The target is a SnoaL-like domain-containing protein from Pseudomonadota.

Target sequence: MTANFTGPLEDRVAIREVIETYADAVNRFDEELWASLWVEDSHWDLSHYPELGIVNGKRAIVDLWRSAMPAYPQLSFMVTIGAIRVDGDAAEARAYISEVYAEPGTERDKRARACYNDRLVRRDGRWFLQSRVFNIIHQT

Starting nanobody (VHH), numbered sequentially: QLQLVESGGGLVQAGGSMRLSCAASGTFNIILMGWHRQAPGKQRELVAKIIVGTPKYDDSVKGRFTISRDNTKNTVYLQMNSLKVEDTAVYYCAALVGAYSNDIYWGQGTQVTVSS

A model of the two together, with the target as the first chain:
């Protein structure tokens, strides 16, 4: 039987804080904080959106985020963590995302519910996102 | 709405060079810009795309083509060197606006013909 939360408590808490810091950085539009959560050789899999696809490397990931965020000045990003499984200096996590936003040029709020399947790595005593796979659950 | 205008196409000898330009008009937050091409009888395929200053290329053009973007003019360029006959196609400018909508805007296309 596989439990949702396995591995050392301190690692699980640290990983939870990485994922929650990601959400805080999105809500506060804090590029520097958001960027600090990714390792250099990282992957943001947005293949649900075919033209975005898999974005490889921290620089490209941050460039995309910087390019996209000004269109959504009232974005709300909420997270609920479903699983964190630690194995040495590697970990997997599952995070559920609820976003409220307005598309450019509209006044109507839209909602997206999604799930991130994450891989994290520990480097120099800190946990970082190595990959995030975005999967939409529902979008209005 | 957003309009994309390509320029710079034409006829060139194999081994030659050509530069394409695409200007976007309108006040939109453009996430990425790029070039696709469509050869006769084939489907449209990605050539290159760029997010801010980070380019990505199809393997068939790596080392020969260079994409760049002037964000102050909302203009993307494609420098095409060492052209081959198989590069003959209509080249379309593309722009992505709005990350959640997956809305792609296309230019009218410009013909590039590489003669042997």
């Amino acid at each position: 039987m596989t439990a949702n939360f396995t591995g050392p408590l301190e690692d699980r808490v640290a990983i939870r804080e990485v994922i929650e810091t990601y959400a805080d950085a999105v809500n506060r539009f804090d590029e520097e904080l958001w960027a600090s959560l990714w390792v250099e050789d990282s992957h943001w899999d947005l293949s649900h959106y075919p033209e975005l696809g898999i974005v490889n490397g921290k620089r490209a990931i941050v460039d995309l985020w910087r390019s996209a965020m000004p269109a959504y000045p009232q974005l709300s990003f909420m997270v609920t963590i479903g699983a964190i499984r630690v194995d040495g200096d590697a970990a997997e996590a599952r995070a559920y995302i609820s976003e409220v936003y307005a598309e450019p040029g509209t006044e109507r709020d839209k909602r997206a519910r999604a799930c991130y399947n994450d891989r994290l790595v520990r480097r120099d005593g800190r946990w970082f996102l190595q990959s995030r796979v975005f999967n939409i659950i529902h979008q209005t | 709405q957003l309009q994309l205008v390509e320029s710079g196409g034409g006829l060139v000898q194999a081994g030659g060079s050509m530069r394409l330009s695409c200007a976007a008009s309108g006040t939109f937050n453009i996430i990425l810009m790029g070039w696709h091409r469509q050869a006769p009888g084939k489907q449209r395929e990605l050539v290159a795309k760029i997010i801010v200053g980070t380019p990505k290329y199809d393997d068939s053009v790596k080392g020969r083509f260079t994409i760049s973007r002037d964000n102050t003019k909302n203009t993307v360029y494609l420098q095409m060197n060492s052209l081959k006959v198989e590069d003959t196609a209509v080249y379309y400018c593309a722009a992505l606006v709005g990350a959640y909508s997956n809305d792609i805007y296309w230019g009218q296309g410009t013909q590039v013909t590489v003669s042997s």

All structures and binding effects described here are computed predictions, not measurements.

## Trial 1: positions 31, 100 and 102

The starting nanobody, the first template, receives Ile31Met in CDR1 and Tyr100Arg and Asn102Lys in CDR3. Originally, Ile31 contacts target Ser67 and Ala68, Tyr100 meets target Tyr72, Glu99 and Tyr101, and Asn102 rests on target Tyr49.

The variant is predicted to bind about as tightly as the template, which is retained. Met31 additionally reaches target Leu52 and Leu64, and Arg100 forms a salt bridge with target Glu99, but Lys102 only grazes target His48. Gains and losses may cancel.

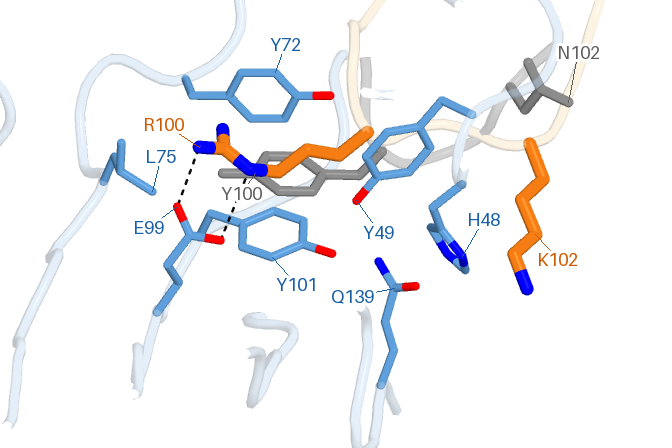
Tyr100Arg and Asn102Lys near target Tyr49, Tyr72 and Glu99, with old side chains gray, new ones orange and target residues blue. These views use one predicted model apiece and draw its polar contacts as dashes; the text counts only contacts that most of the models share.

## Trial 2: position 31

Ile31Val shortens a binder residue that lies against target Ala68 and hydrogen-bonds through its backbone to target Ser67. Predicted binding remains comparable, and the template stands. Val31 touches target Leu64, Ser67 and Ala68, suggesting that a smaller aliphatic group covers this helix adequately.

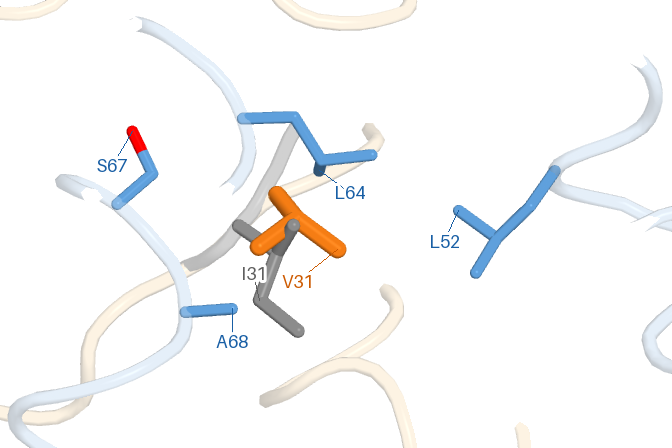
Ile31Val with target Leu64, Ser67 and Ala68.

## Trial 3: positions 29, 31 and 51

Asn29Ile and Ile31Gln in CDR1 accompany Ile51Asn in CDR2. In the template, Asn29 and Ile31 hydrogen-bond to target Ser67, while Ile51 contacts target Leu64.

Assessed against the template, the variant is predicted to bind far worse. It has no reliable pose, so contacts cannot explain the result, although two polar amides may be poor replacements for isoleucines facing nonpolar groups.

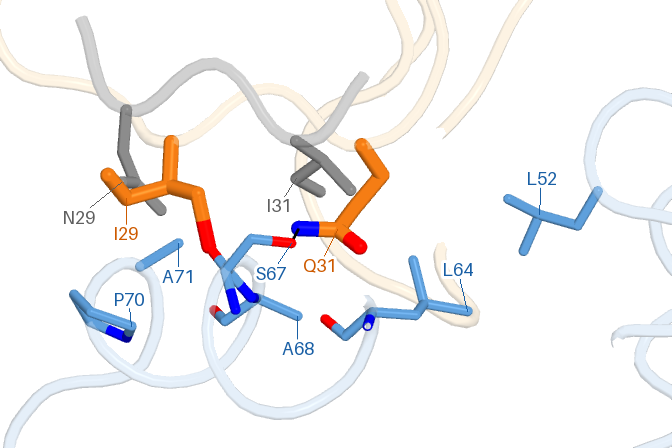
Ile31Gln and Asn29Ile with target Ser67, Ala68 and Ala71.

## Trial 4: position 53

Gly53Arg adds a charged side chain to CDR2, where glycine makes no stable target contact. Tighter binding is computed, and the variant becomes the template.

Arg53 forms a salt bridge with target Asp63, and binder Ile31 gains contact with target Leu64. The new charge pair probably outweighs any repulsion from the target's nearby Arg59 and Arg66.

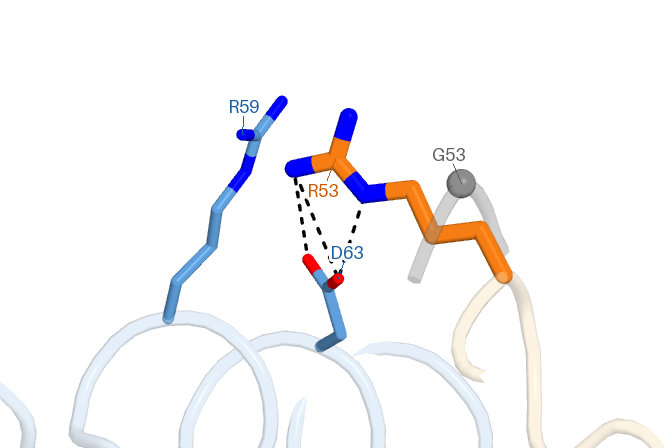
Gly53Arg with target Arg59 and Asp63.

## Trial 5: positions 29, 51 and 99

This trial combines Asn29Gln, Ile51Glu and Ala99Leu. In the current template, Asn29 hydrogen-bonds to the backbone of target Ser67 and Ala68, Ile51 touches target Leu52, and the Ala99 backbone bonds to target Tyr72.

The modelled complex is much less tight than the template's. Gln29 trades the hydrogen bonds for contact with target Pro70, and Glu51 only brushes target Leu52, Val55 and Leu64, a patch probably unsuited to a carboxylate. Leu99 keeps the backbone bond and reaches target Leu64 and Ala68 without rescuing the combination.

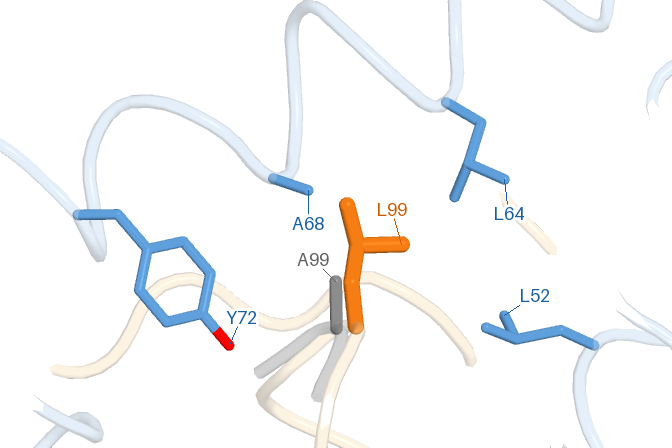
Ala99Leu with target Leu64, Ala68 and Tyr72.

## Trial 6: position 29

Asn29Trp alone replaces the CDR1 amide that bonds to the target backbone at Ser67 and Ala68 and touches target Ala71. Predicted binding deteriorates sharply. No dependable pose emerges, but the large indole plausibly cannot reproduce asparagine's close polar fit against the helix.

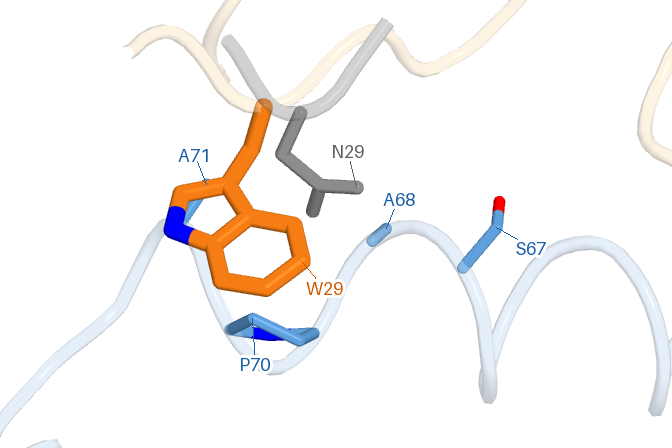
Asn29Trp with target Ser67, Ala68, Pro70 and Ala71.

## Trial 7: positions 51, 52 and 104

Ile51Trp, Val52Asn and Ile104His replace aliphatic binder residues that contact target Leu52, Asp63 and Glu51, respectively. Compared with the template, the variant's modelled binding is judged far worse. Its placement is too uncertain to assign contacts. Crowding by Trp51 is one possibility, but no mutation is isolated.

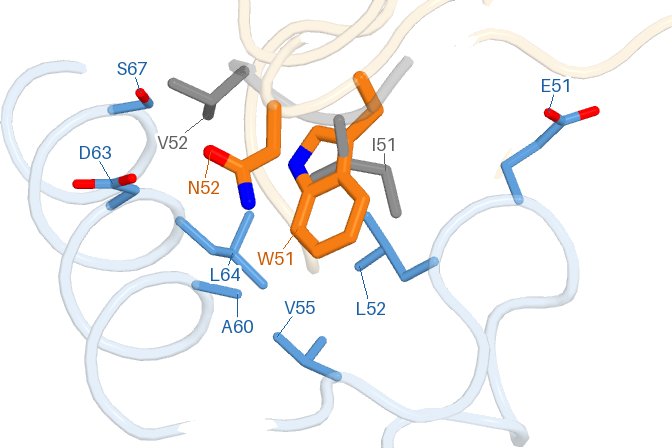
Ile51Trp and Val52Asn with target Leu52, Asp63 and Leu64.

## Trial 8: position 100

Tyr100Lys removes a CDR3 aromatic residue that lies against target Tyr72, Leu75 and Tyr101 and hydrogen-bonds to target Glu99 and, through its backbone, target Gln139. The computation gives tighter binding, and the mutation joins the template.

Lys100 forms a salt bridge with target Glu99, still touches both target tyrosines and makes a backbone hydrogen bond to Tyr72. Its methylene groups probably preserve enough packing while its amine complements the acid. Arginine makes the same bridge in trial 1, where the accompanying mutations may mask a benefit.

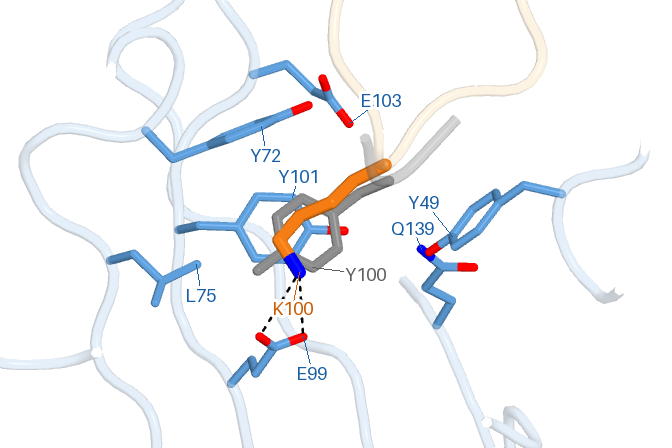
Tyr100Lys with target Tyr72, Glu99 and Tyr101.

## Trial 9: positions 51, 97 and 104

Ile51Leu is combined with Val97Thr and Ile104Leu. In the template, Ile51 touches target Leu52, Ile104 touches target Glu51, and Val97 has no consistent partner. Predicted binding improves, and all three mutations are carried forward.

Leu51 spans target Leu52 and Leu64, while Thr97 and Leu104 behave like their predecessors. Binder Asn102 also regains contact with target Tyr49. Leucine's branching may suit the hydrophobic patch better, though the gain cannot be assigned to one mutation.

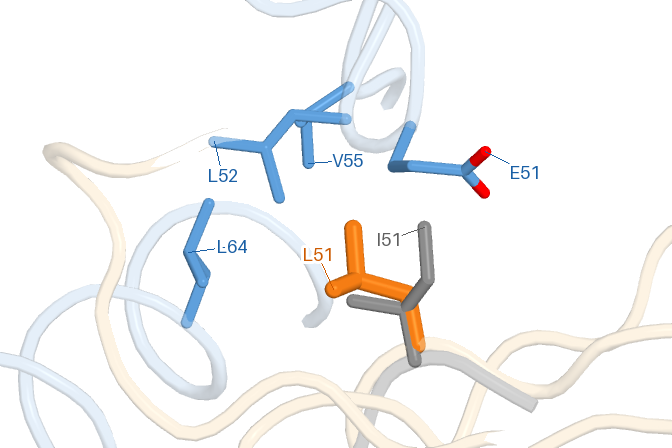
Ile51Leu with target Leu52, Val55 and Leu64.

## Trial 10: position 96

Leu96Arg puts a charge at a CDR3 site that only lightly touches target Glu51 and Leu52. The variant is expected to bind far less tightly than the template.

Arg96 lies against target Tyr49 and Leu52. Although some contacts form elsewhere, binder Lys49 loses its salt bridge to target Glu51, binder Leu51 leaves target Leu52, and binder Ala99 loses its bond to target Tyr72. The long, charged side chain appears to disrupt its surroundings.

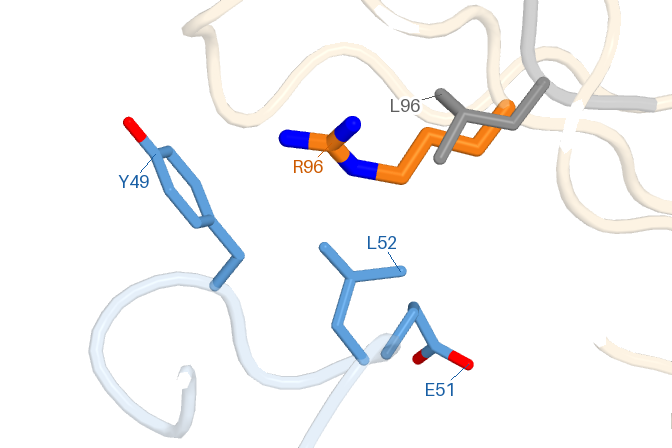
Leu96Arg with target Tyr49, Glu51 and Leu52.

## Trial 11: positions 49, 51 and 52

Lys49Arg, Leu51Tyr and Val52Ala all fall in CDR2. Beforehand, Lys49 holds target Glu51 by a salt bridge and a hydrogen bond to its backbone, Leu51 contacts target Leu52 and Leu64, and Val52 contacts target Asp63 and Ser67.

Modelled binding deteriorates greatly. Arg49 makes neither bond, Tyr51 shifts to target Val55, Asp63 and Leu64, and Ala52 keeps only target Asp63. Binder Ile31 and Leu32 also lose contacts, suggesting that the larger residues unsettle CDR1 as well.

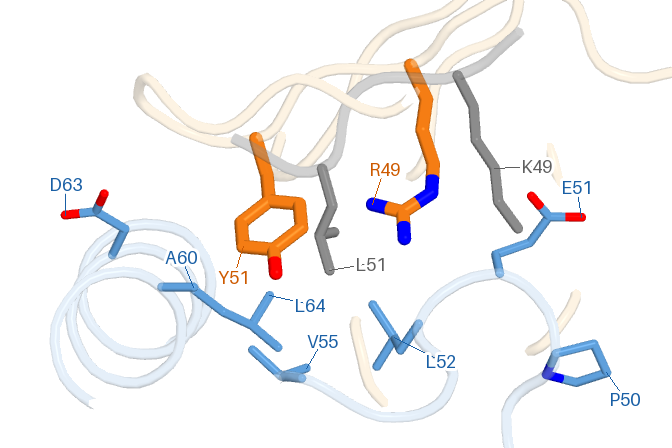
Leu51Tyr and Lys49Arg with target Glu51, Leu52 and Leu64.

## Trial 12: position 54

Thr54Val exchanges a hydroxyl for a methyl on a CDR2 residue that now just skims target Ala60. Predicted binding is judged about equivalent, so the template keeps threonine. Val54 makes the same marginal contact, and binder Val52 gains target Leu64. The position is probably too peripheral for this exchange to matter.

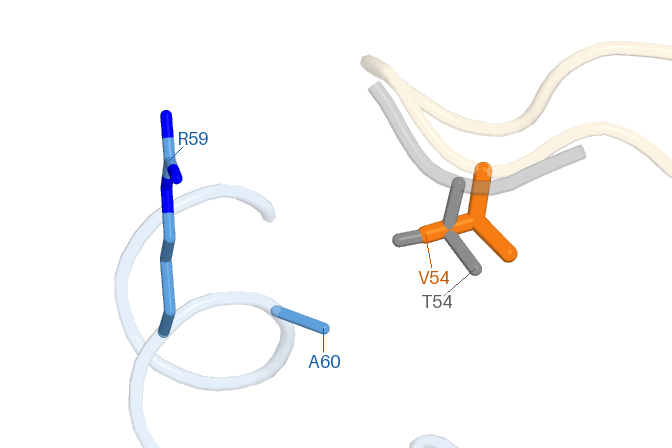
Thr54Val with target Arg59 and Ala60.

## Trial 13: positions 49, 96 and 99

The mutations are Lys49Tyr, Leu96Asn and Ala99Trp. In the template, Lys49 pairs with target Glu51, Leu96 grazes target Glu51 and Leu52, and Ala99 bonds through its backbone to target Tyr72.

Much weaker binding is computed. Tyr49 of the binder keeps the hydrogen bond to the target Glu51 backbone but cannot form the salt bridge, and Asn96 makes no lasting contact. Trp99 packs widely against target Trp44, Leu46, Tyr49, Leu52 and Ala68, which apparently does not offset the losses.

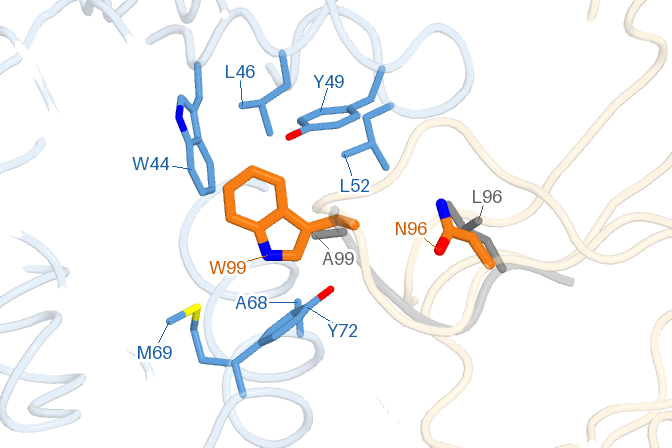
Ala99Trp and Leu96Asn with target Trp44, Tyr49, Leu52 and Tyr72.

## Trial 14: positions 97, 100 and 104

Thr97Tyr, Lys100Ile and Leu104Trp make CDR3 more hydrophobic. Beforehand, Thr97 has no stable partner, Lys100 pairs with target Glu99, and Leu104 rests on target Glu51.

The predicted complex is far less tight than the template's. Tyr97 reaches target Pro104, Trp104 stays on target Glu51, and Ile100 contacts target Tyr49, Tyr72 and Tyr101 without a salt bridge. The missing charge probably contributes, and the added bulk may too.

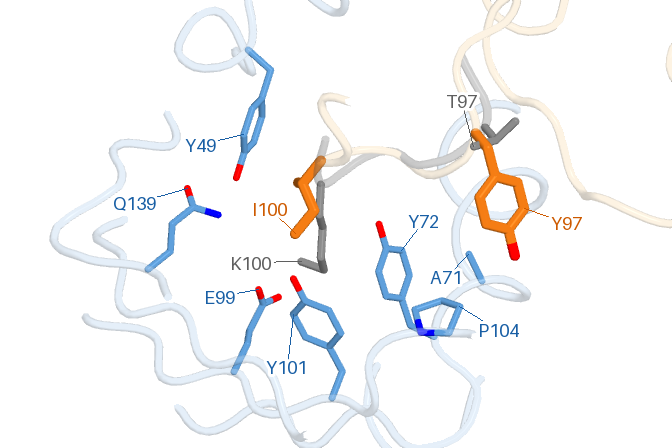
Lys100Ile and Thr97Tyr with target Tyr72, Glu99, Tyr101 and Pro104.

## Trial 15: position 53

Arg53Gly removes the binder side chain that pairs with target Asp63 near target Arg59. Predicted binding deteriorates, so arginine stays. Gly53 makes no stable contact, and target Leu64 touches binder Val52 instead of Leu51. Together with trial 4, this suggests that the salt bridge is useful in both backgrounds.

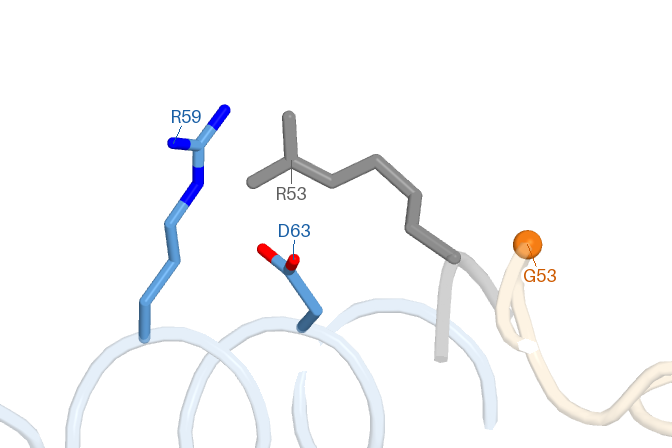
Arg53Gly with target Arg59 and Asp63.

## Trial 16: positions 29, 51 and 96

Asn29Lys, Leu51Ile and Leu96Ile alter one residue in each CDR. In this template, Asn29 only brushes target Ser67 and Ala71, Leu51 spans target Leu52 and Leu64, and Leu96 skims target Glu51 and Leu52.

Set against the template, the variant's computed binding is worse. Lys29 contacts target Ser67 and Ile96 target Glu51, while Ile51 no longer reaches target Leu64. That loss fits a preference for leucine, but the other mutations may share responsibility.

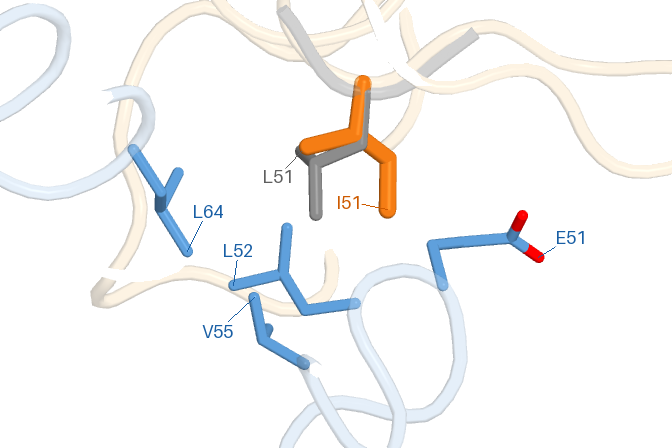
Leu51Ile with target Leu52, Val55 and Leu64.

## Best design and target preferences

The best design is the trial 9 variant, carrying Ile51Leu, Gly53Arg, Val97Thr, Tyr100Lys and Ile104Leu. It is predicted to bind far better than the starting nanobody, with a confidently modelled interface.

Final sequence: QLQLVESGGGLVQAGGSMRLSCAASGTFNIILMGWHRQAPGKQRELVAKILVRTPKYDDSVKGRFTISRDNTKNTVYLQMNSLKVEDTAVYYCAALTGAKSNDLYWGQGTQVTVSS

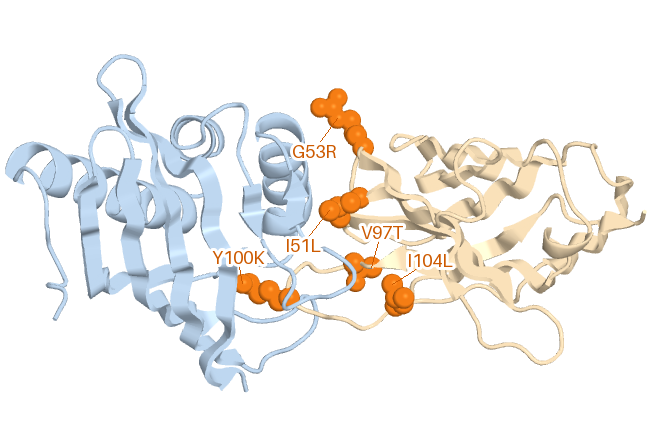
The final complex, with the target pale blue, the binder pale orange and side chains that differ from the start as orange spheres.

The predictions favor positive binder residues opposite the target's acids: Arg53 at Asp63, Lys100 at Glu99 and Lys49 at Glu51. Single mutations support the first two pairs, while the third is inferred from its loss in several poor variants.

They also favor medium-sized aliphatic residues over the target's Leu52, Leu64 and Ala68 surface, with leucine at binder position 51 and isoleucine or valine at 31. Binder Leu32, Val52, Asn102 and Leu104 add packing, and the backbones of Ala99 and Lys100 hold target Tyr72.

Binder Asn29 and Leu96 are best kept despite their light contacts, since tryptophan at 29 or arginine at 96 alone sharply weakens predicted binding. Polar or aromatic residues at 51 and large residues at 99 also appear unfavorable, although these are tested only in combinations. Extra hydrophobic contact is not expected to make up for a lost salt bridge.